# Design review: a minibinder against a Leuconostoc bacteriocin immunity protein

Target, the bacteriocin immunity protein from Leuconostoc: MNRKKTQFWQMVNEIATDSSSDISRQEREILAHANQNMEHGIDDIKVAEDLKYKLSEQFITQGRLSATLVPIQSELLRLYLGYGRRDNISL

Starting binder: MSKKEKKRKELRKIVRKAAKAVVREIREELKGKPISPSVEELESPSAFMKLLDILQIERPELFLEYSGEEIAEEFKKEAKRLSKALLEAAQ

Backbone model:
């Protein structure tokens, strides 16, 4: 696993385990589940896909995603879901 | 125009452009087939997930400025408009 991916999972772990992180209980449980899967040796691509889906579903169902997790979702897409190079969709 | 009206108009503009990118992605998946996205495909949760991915990469700040309901409503409107136009062009 490359350096950027390792740093990403370290950041996820820090957010999930730091009780002062400004995230909801549900969001913390989602991150904790991803950390558990990583610790148990589940393929990081599969863990990332599941994490991305759950955070997207959280946004859809709760109407909001915590500000702390917005950059996490962006980095997931860059590292794992084919958005790692700059494609200019001018929005 | 009020600040709320200006913000909603801006969202509509962004979602309209992003929806075109969703159609293009779906057409790429259908490459080599003589079919267009159906109304049901463009109004599906899967199409909405593609929209959210595009927005997360290109305009992540929208997730702090707008609710999931606001984004979903604008996409639903645009998906219906695009589906009708695509169906008419295919006939």
């Amino acid at each position: 696993m490359n350096r950027k991916k390792t740093q990403f999972w370290q950041m996820v772990n820090e957010i999930a385990t730091d009780s002062s992180s400004d995230i909801s209980r549900q969001e913390r449980e989602i991150l904790a589940h991803a950390n558990q899967n990583m610790e148990h040796g589940i393929d990081d691509i599969k863990v990332a896909e599941d994490l991305k889906y759950k955070l997207s579903e959280q946004f859809i169902t709760q109407g909001r995603l915590s500000a702390t997790l917005v950059p996490i979702q962006s980095e997931l897409l860059r590292l794992y879901l084919g958005y790692g190079r700059r494609d200019n969709i001018s929005l | 125009m009020s600040k709320k009206e200006k913000k909603r108009k801006e969202l509509r503009k962004i979602v309209r452009k992003a929806a075109k990118a969703v159609v293009r992605e779906i057409r790429e998946e259908l490459k080599g087939k003589p079919i267009s996205p159906s109304v049901e495909e463009l109004e599906s949760p899967s199409a909405f997930m593609k929209l959210l991915d595009i927005l997360q990469i290109e305009r992540p700040e929208l997730f702090l400025e707008y609710s999931g309901e606001e984004i979903a409503e604008e996409f639903k409107k645009e998906a219906k408009r695009l589906s009708k136009a695509l169906l008419e062009a295919a006939q």

None of these binders was made or assayed, so every structure and outcome is a prediction.

## Leu55Phe + Arg59Leu

The Leu55Phe + Arg59Leu mutant underperformed the starting design, the first incumbent, by a wide margin in silico. Binder Arg59, in a loop, had rested against target Leu91 and hydrogen-bonded to its backbone. Leucine kept the packing, but its side chain cannot donate a hydrogen bond. On binder helix 3, Leu55 had grazed target Leu91, and phenylalanine only brushed target Ile89. Binder Ala18 and Glu58 also lost target Leu91, and binder Asp53 lost target Leu77, suggesting a wider disturbance.

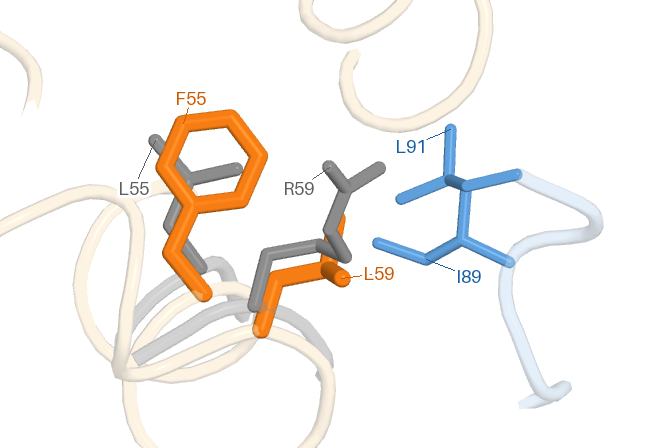
Leu55Phe + Arg59Leu is shown with old side chains in gray, new ones in orange, and target Ile89 and Leu91 in blue. Each close-up shows one of several predicted models, with close polar atoms joined by dashes; a bond that most other predictions lack is treated as absent in the text.

## Arg59Phe

Arg59Phe underperformed the incumbent in silico. Like leucine, the ring lay against target Leu91 without bonding to its backbone, and binder Ala18 again lost that residue. Hydrophobic bulk apparently could not replace arginine, which offers both a long stem for packing and a polar tip.

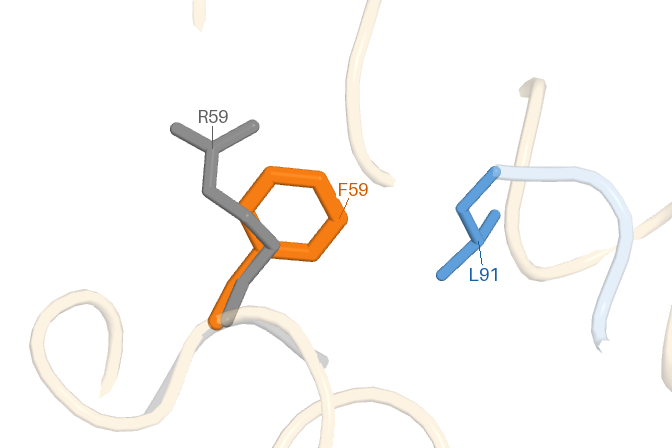
Arg59Phe is shown beside target Leu91.

## Glu58Asn

With Glu58Asn, the design ran about level in silico, and the incumbent stayed. Glu58, on binder helix 3, had leaned on target Ile89 and Leu91. Asparagine kept the latter contact and hydrogen-bonded to the backbone of target Arg86 and Ile89. Salt bridges appeared from binder Glu28 to target Arg85 and from binder Asp53 to target Arg86, while binder Ala21 left target Ile89 and Asp53 left target Tyr83. The gains and losses may have cancelled.

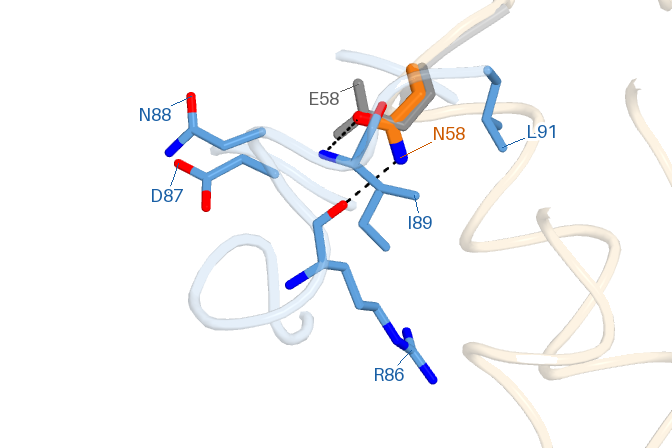
Glu58Asn is shown with target Arg86, Asp87, Asn88, Ile89 and Leu91.

## Met49His + Gln56Ala

Met49His + Gln56Ala, both on binder helix 3, outperformed the starting design in silico and became the incumbent. Histidine preserved methionine's packing against target Tyr53, Ser56 and Ile60 and added a hydrogen bond to target Glu57. A ring with polar nitrogens plausibly suits this mixed surface.

Alanine gave up glutamine's side-chain hydrogen bonds to target Ser74 and the Val70 backbone, along with its packing against target Ser74 and Leu77. It still touched target Gln73 and bonded to Ser74 through its own backbone. Binder Asp53 and Phe63 gained packing against target Lys52 and Gln73, respectively, perhaps reflecting a closer fit. Neither mutation was tried alone, and both were carried forward.

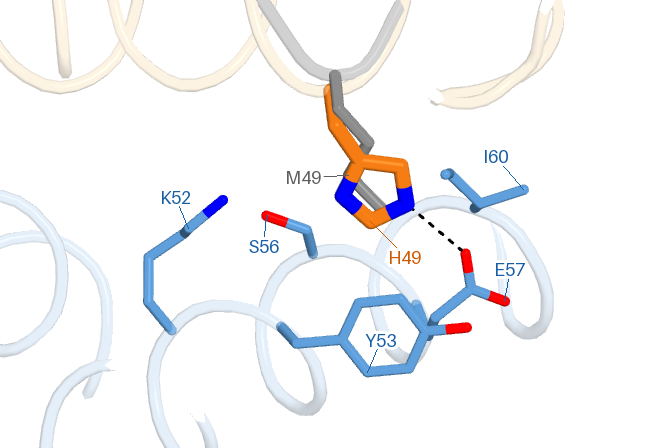
Met49His is shown among target Lys52, Tyr53, Ser56, Glu57 and Ile60.

## Glu58Ala

Glu58Ala roughly matched the new incumbent in silico and was not kept. The shortened side chain lost target Ile89 but still reached target Leu91, whose backbone regained a hydrogen bond from binder Arg59 that the incumbent lacked. Binder Asp53 and Ile57 lost target Tyr83 and Arg78, respectively. The glutamate's charge and length seemed dispensable.

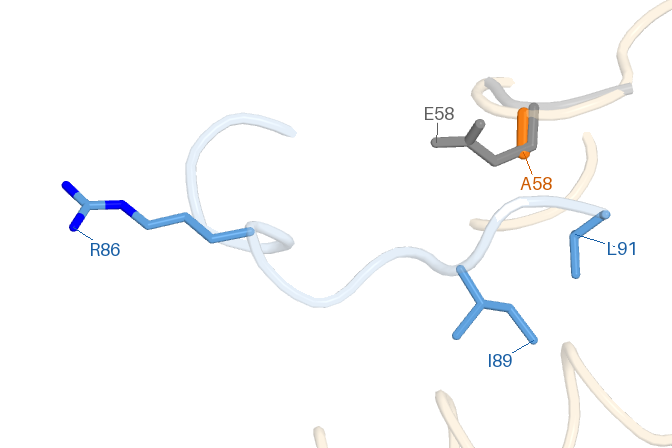
Glu58Ala is shown near target Arg86, Ile89 and Leu91.

## Ala18Glu + Leu52Gln

In silico, Ala18Glu + Leu52Gln underperformed the incumbent. On binder helix 1, Ala18 had touched target Leu91, whereas glutamate found no lasting partner. On helix 3, Leu52 had sat against target Phe59 and Ile60; glutamine kept Phe59 but traded Ile60 for packing and a backbone hydrogen bond at target Ser56. Binder Ile14, Ala21 and His49 also lost packing. Both mutations put polar groups against hydrophobic partners, so either could have been responsible.

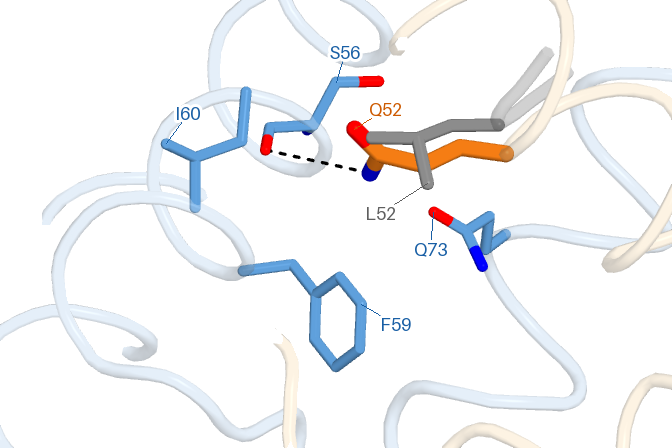
Leu52Gln is shown with target Ser56, Phe59, Ile60 and Gln73.

## Ile14Val + Ala18Ile

The helix 1 mutant Ile14Val + Ala18Ile underperformed in silico. Both original binder residues had packed against target Leu91. Valine now only skimmed it, and isoleucine, despite its size, made no consistent target contact. The salt bridge from binder Glu25 to target Arg86 also disappeared. As with glutamate, a larger residue at binder position 18 may have left too little room for the target's tail.

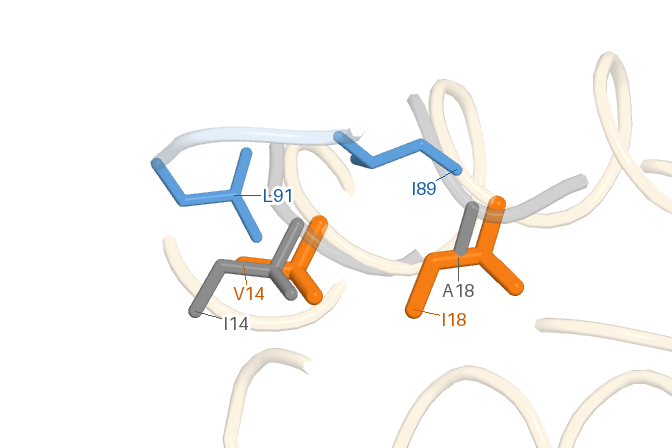
Ile14Val + Ala18Ile is shown beside target Ile89 and Leu91.

## Glu25Trp

Glu25Trp made little difference in silico and was set aside. The glutamate, on binder helix 1, had packed against target Arg86 and paired with its charge, while tryptophan made no stable contact. That salt bridge therefore seemed to contribute little.

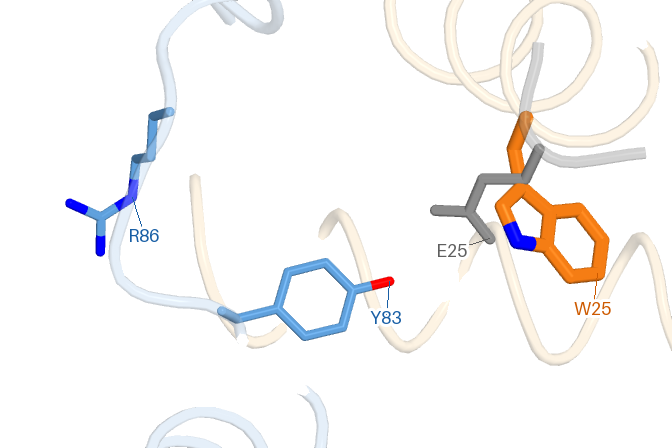
Glu25Trp is shown with target Tyr83 and Arg86.

## Phe48Ser + Ile54Ala

Shortening two binder helix 3 side chains in Phe48Ser + Ile54Ala gave a mutant that underperformed in silico. Phe48 had pressed against target Ile60, which serine scarcely reached. Ile54 had only grazed target Tyr83, Ile89 and Leu91, and alanine grazed just Leu91. Binder His49 lost target Ile60 and binder Ala18 lost Leu91, although binder Leu52 and Phe63 picked up target Ser56 and Leu65. Reduced cover of Ile60 is a plausible cause, but the mutations were not separated.

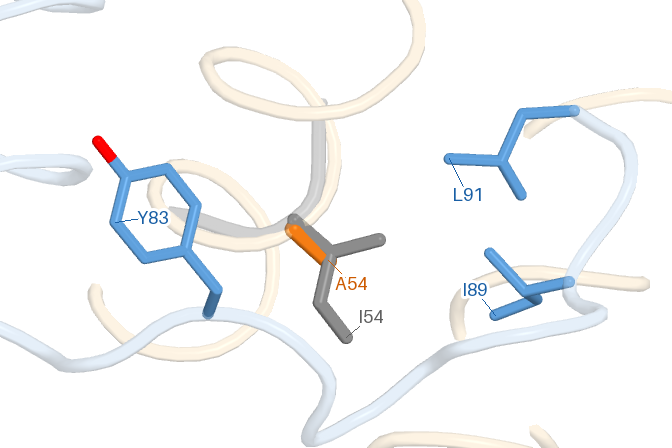
Ile54Ala is shown near target Tyr83, Ile89 and Leu91.

## Leu52Met

Leu52Met underperformed the incumbent in silico. Methionine retained target Phe59 and Ile60 and added target Ser56, so its own contacts did not explain the result. Binder Asp53 and Ile57 both lost target Tyr83, hinting that branched leucine seated helix 3 better than the longer, more flexible chain.

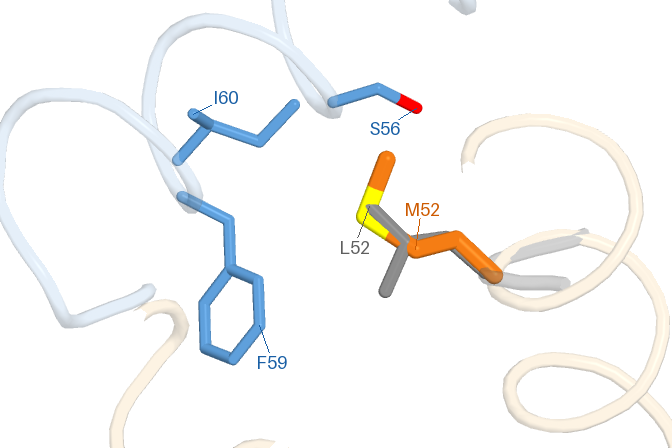
Leu52Met is shown against target Ser56, Phe59 and Ile60.

## Phe48Met + Glu58Arg

Phe48Met + Glu58Arg performed on a par with the incumbent in silico and was not adopted. Methionine, unlike serine, maintained phenylalanine's packing against target Ile60. Arginine kept target Leu91 and replaced glutamate's packing against target Ile89 with hydrogen bonds to the backbone of Asp87 and Ile89. Binder Asp53 and Ile57 exchanged target Tyr83 and Arg78 for Arg86, and binder His49 lost Ile60. Again, new polar contacts with the target's tail brought no net predicted gain.

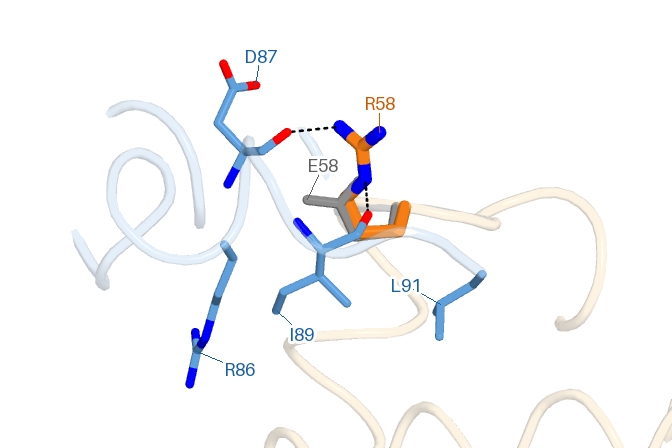
Glu58Arg is shown with target Arg86, Asp87, Ile89 and Leu91.

## Leu52Tyr

The Leu52Tyr mutant underperformed severely in silico. Tyrosine kept target Phe59, reached target Ser56 and hydrogen-bonded to target Gln73, but it lost leucine's contact with target Ile60, as did binder Phe48. The ring was probably too large for the site, and its hydrogen bond did not compensate.

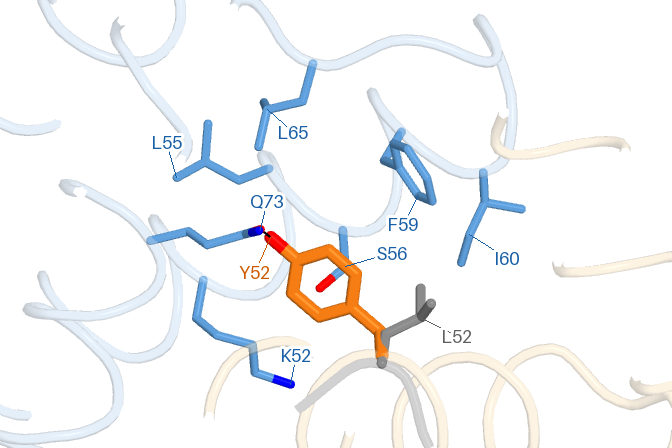
Leu52Tyr is shown among target residues including Ser56, Phe59, Ile60 and Gln73.

## Asp53Ile

Asp53Ile, on binder helix 3, greatly underperformed the incumbent in silico. Isoleucine preserved aspartate's packing against target Leu77 and Tyr83 but lost both the packing and the salt bridge with target Lys52. Elsewhere, binder Ile57 left target Arg78, and binder Arg59 regained its bond to the target Leu91 backbone. The missing charge pair was the likeliest cause.

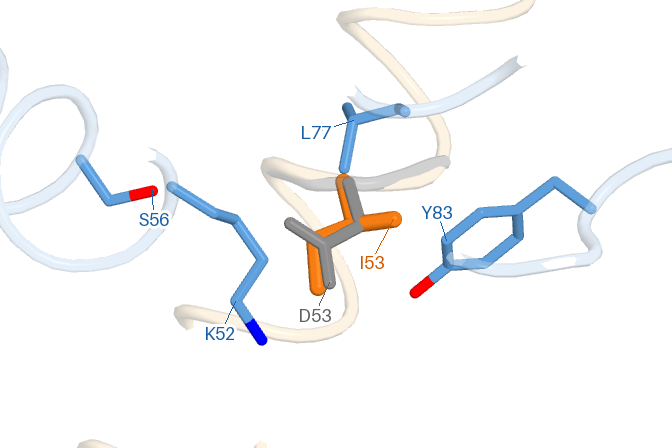
Asp53Ile is shown with target Lys52, Ser56, Leu77 and Tyr83.

## Ile14Val + Ile57Leu

For Ile14Val + Ile57Leu, the result in silico was a near tie, leaving the incumbent in place. Valine this time held on to target Leu91. On binder helix 3, leucine kept isoleucine's contacts with target Leu77 and Arg78 but dropped Tyr83. Tolerance of Ile14Val here pointed to Ala18Ile as the likelier liability in the earlier pair.

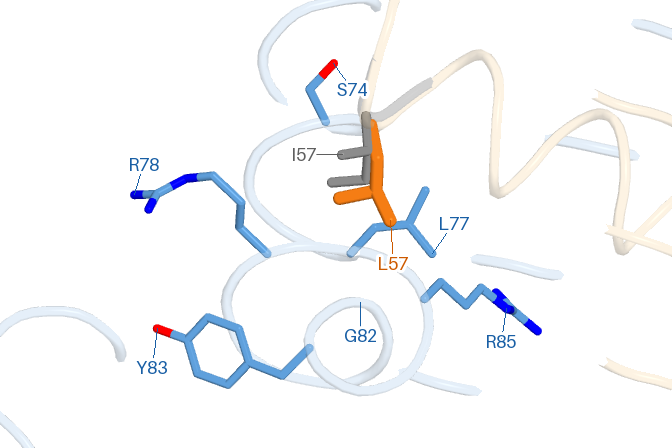
Ile57Leu is shown near target residues including Leu77, Arg78 and Tyr83.

## Leu52His + Glu58Trp

Together, Leu52His + Glu58Trp underperformed in silico. Histidine retained target Phe59 and Ile60 and hydrogen-bonded to target Ser56. Tryptophan kept target Ile89, lost Leu91 and bonded to the backbone of target Arg85. Binder Glu25 switched from target Arg86 to Arg85, which also paired with binder Asp53, while binder Ala18 and Ala21 lost the tail. Earlier mutants cast more suspicion on position 52, though the bulky tryptophan may have contributed.

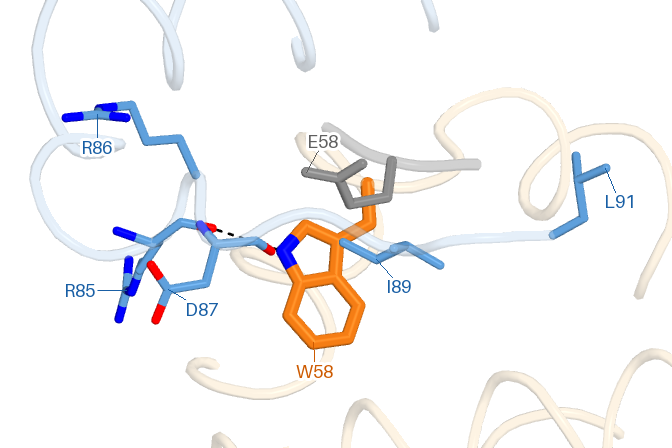
Glu58Trp is shown with target Arg85, Arg86, Asp87, Ile89 and Leu91.

## Phe48Leu + Ile71Asn

Phe48Leu + Ile71Asn underperformed by a large margin in silico. The binder could not be placed reliably on the target, so no new contacts could be read. In the incumbent, binder Phe48 had covered target Ile60, and Ile71, on binder helix 5, had met target Phe59. A polar amide beside that ring may have been costly, but the cause remained unresolved.

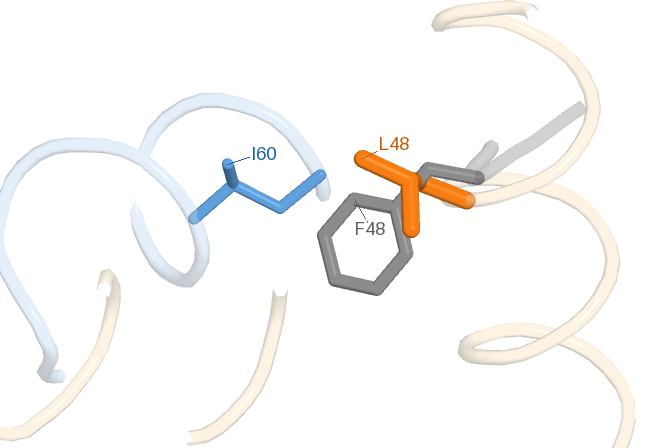
Phe48Leu is shown with target Ile60.

## Gly68Ser

Gly68Ser outperformed the incumbent in silico and was kept. The glycine, on binder helix 5, had offered only a backbone-to-backbone hydrogen bond with target Gly63. Serine preserved it, hydrogen-bonded to the backbone of target Phe59 and Ile60, and packed against those residues and Gly63. Binder Arg59 regained its bond to target Leu91, while binder Ile57 lost packing against target Arg78. The small hydroxyl side chain probably satisfied exposed backbone groups without crowding the hydrophobic patch.

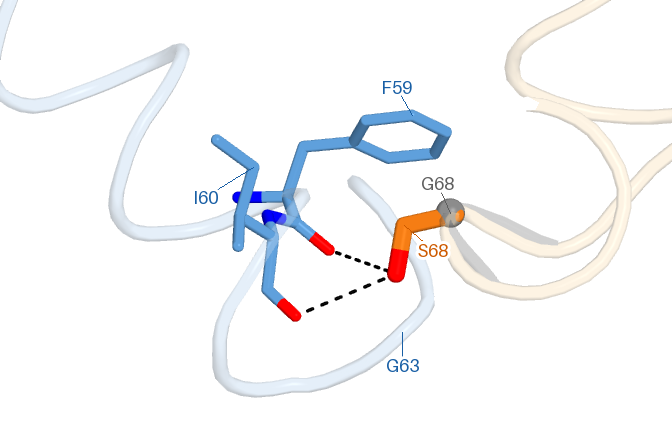
Gly68Ser is shown beside target Phe59, Ile60 and Gly63.

## Met49His + Gln56Ala + Gly68Ser

The best design overall carried Met49His + Gln56Ala + Gly68Ser. It outperformed the starting binder in silico, and its interface was predicted with confidence.

Final binder: MSKKEKKRKELRKIVRKAAKAVVREIREELKGKPISPSVEELESPSAFHKLLDILAIERPELFLEYSSEEIAEEFKKEAKRLSKALLEAAQ

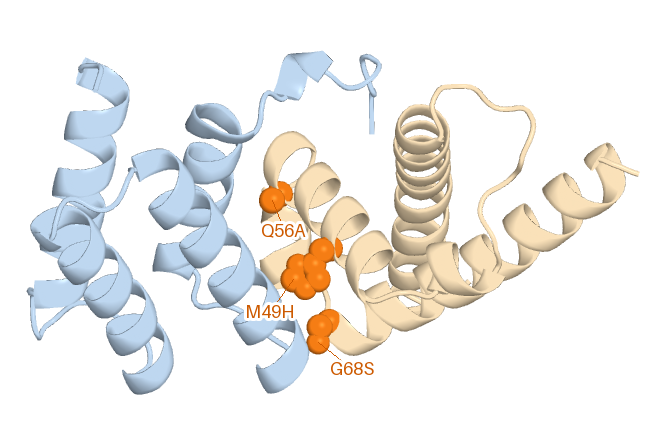
The whole final complex is shown with the target in pale blue, the binder in pale orange, and the side chains changed by Met49His + Gln56Ala + Gly68Ser as orange spheres.

## What the predictions favored

The predictions favored close hydrophobic cover of target Phe59 and Ile60, supplied by binder Phe48, Leu52, Phe63 and Ile71. Leucine suited position 52 best, since every mutant that replaced it underperformed, whereas position 48 accepted methionine in a paired change. Around this patch, they favored well-placed polar groups: binder Asp53 opposite target Lys52, binder Ser68 against the target backbone, and binder His49 beside target Glu57, the last in combination with a small Ala56.

At the target's tail, the models favored arginine at binder position 59 and probably a small residue at 18, both next to target Leu91. Binder position 58 accepted asparagine, alanine or arginine, position 25 could do without its salt bridge, and positions 14 and 57 tolerated conservative hydrophobic swaps.

The changes to avoid were a hydrophobic replacement for binder Asp53 or Arg59, a longer or bulkier residue at 52 and, less certainly, polar residues at 48, 52 or 71. Extra hydrogen bonds and salt bridges along target Arg85 to Ile89 brought no predicted advantage. New polar contacts were favored where they bordered target Phe59 and Ile60 and left the packing there intact.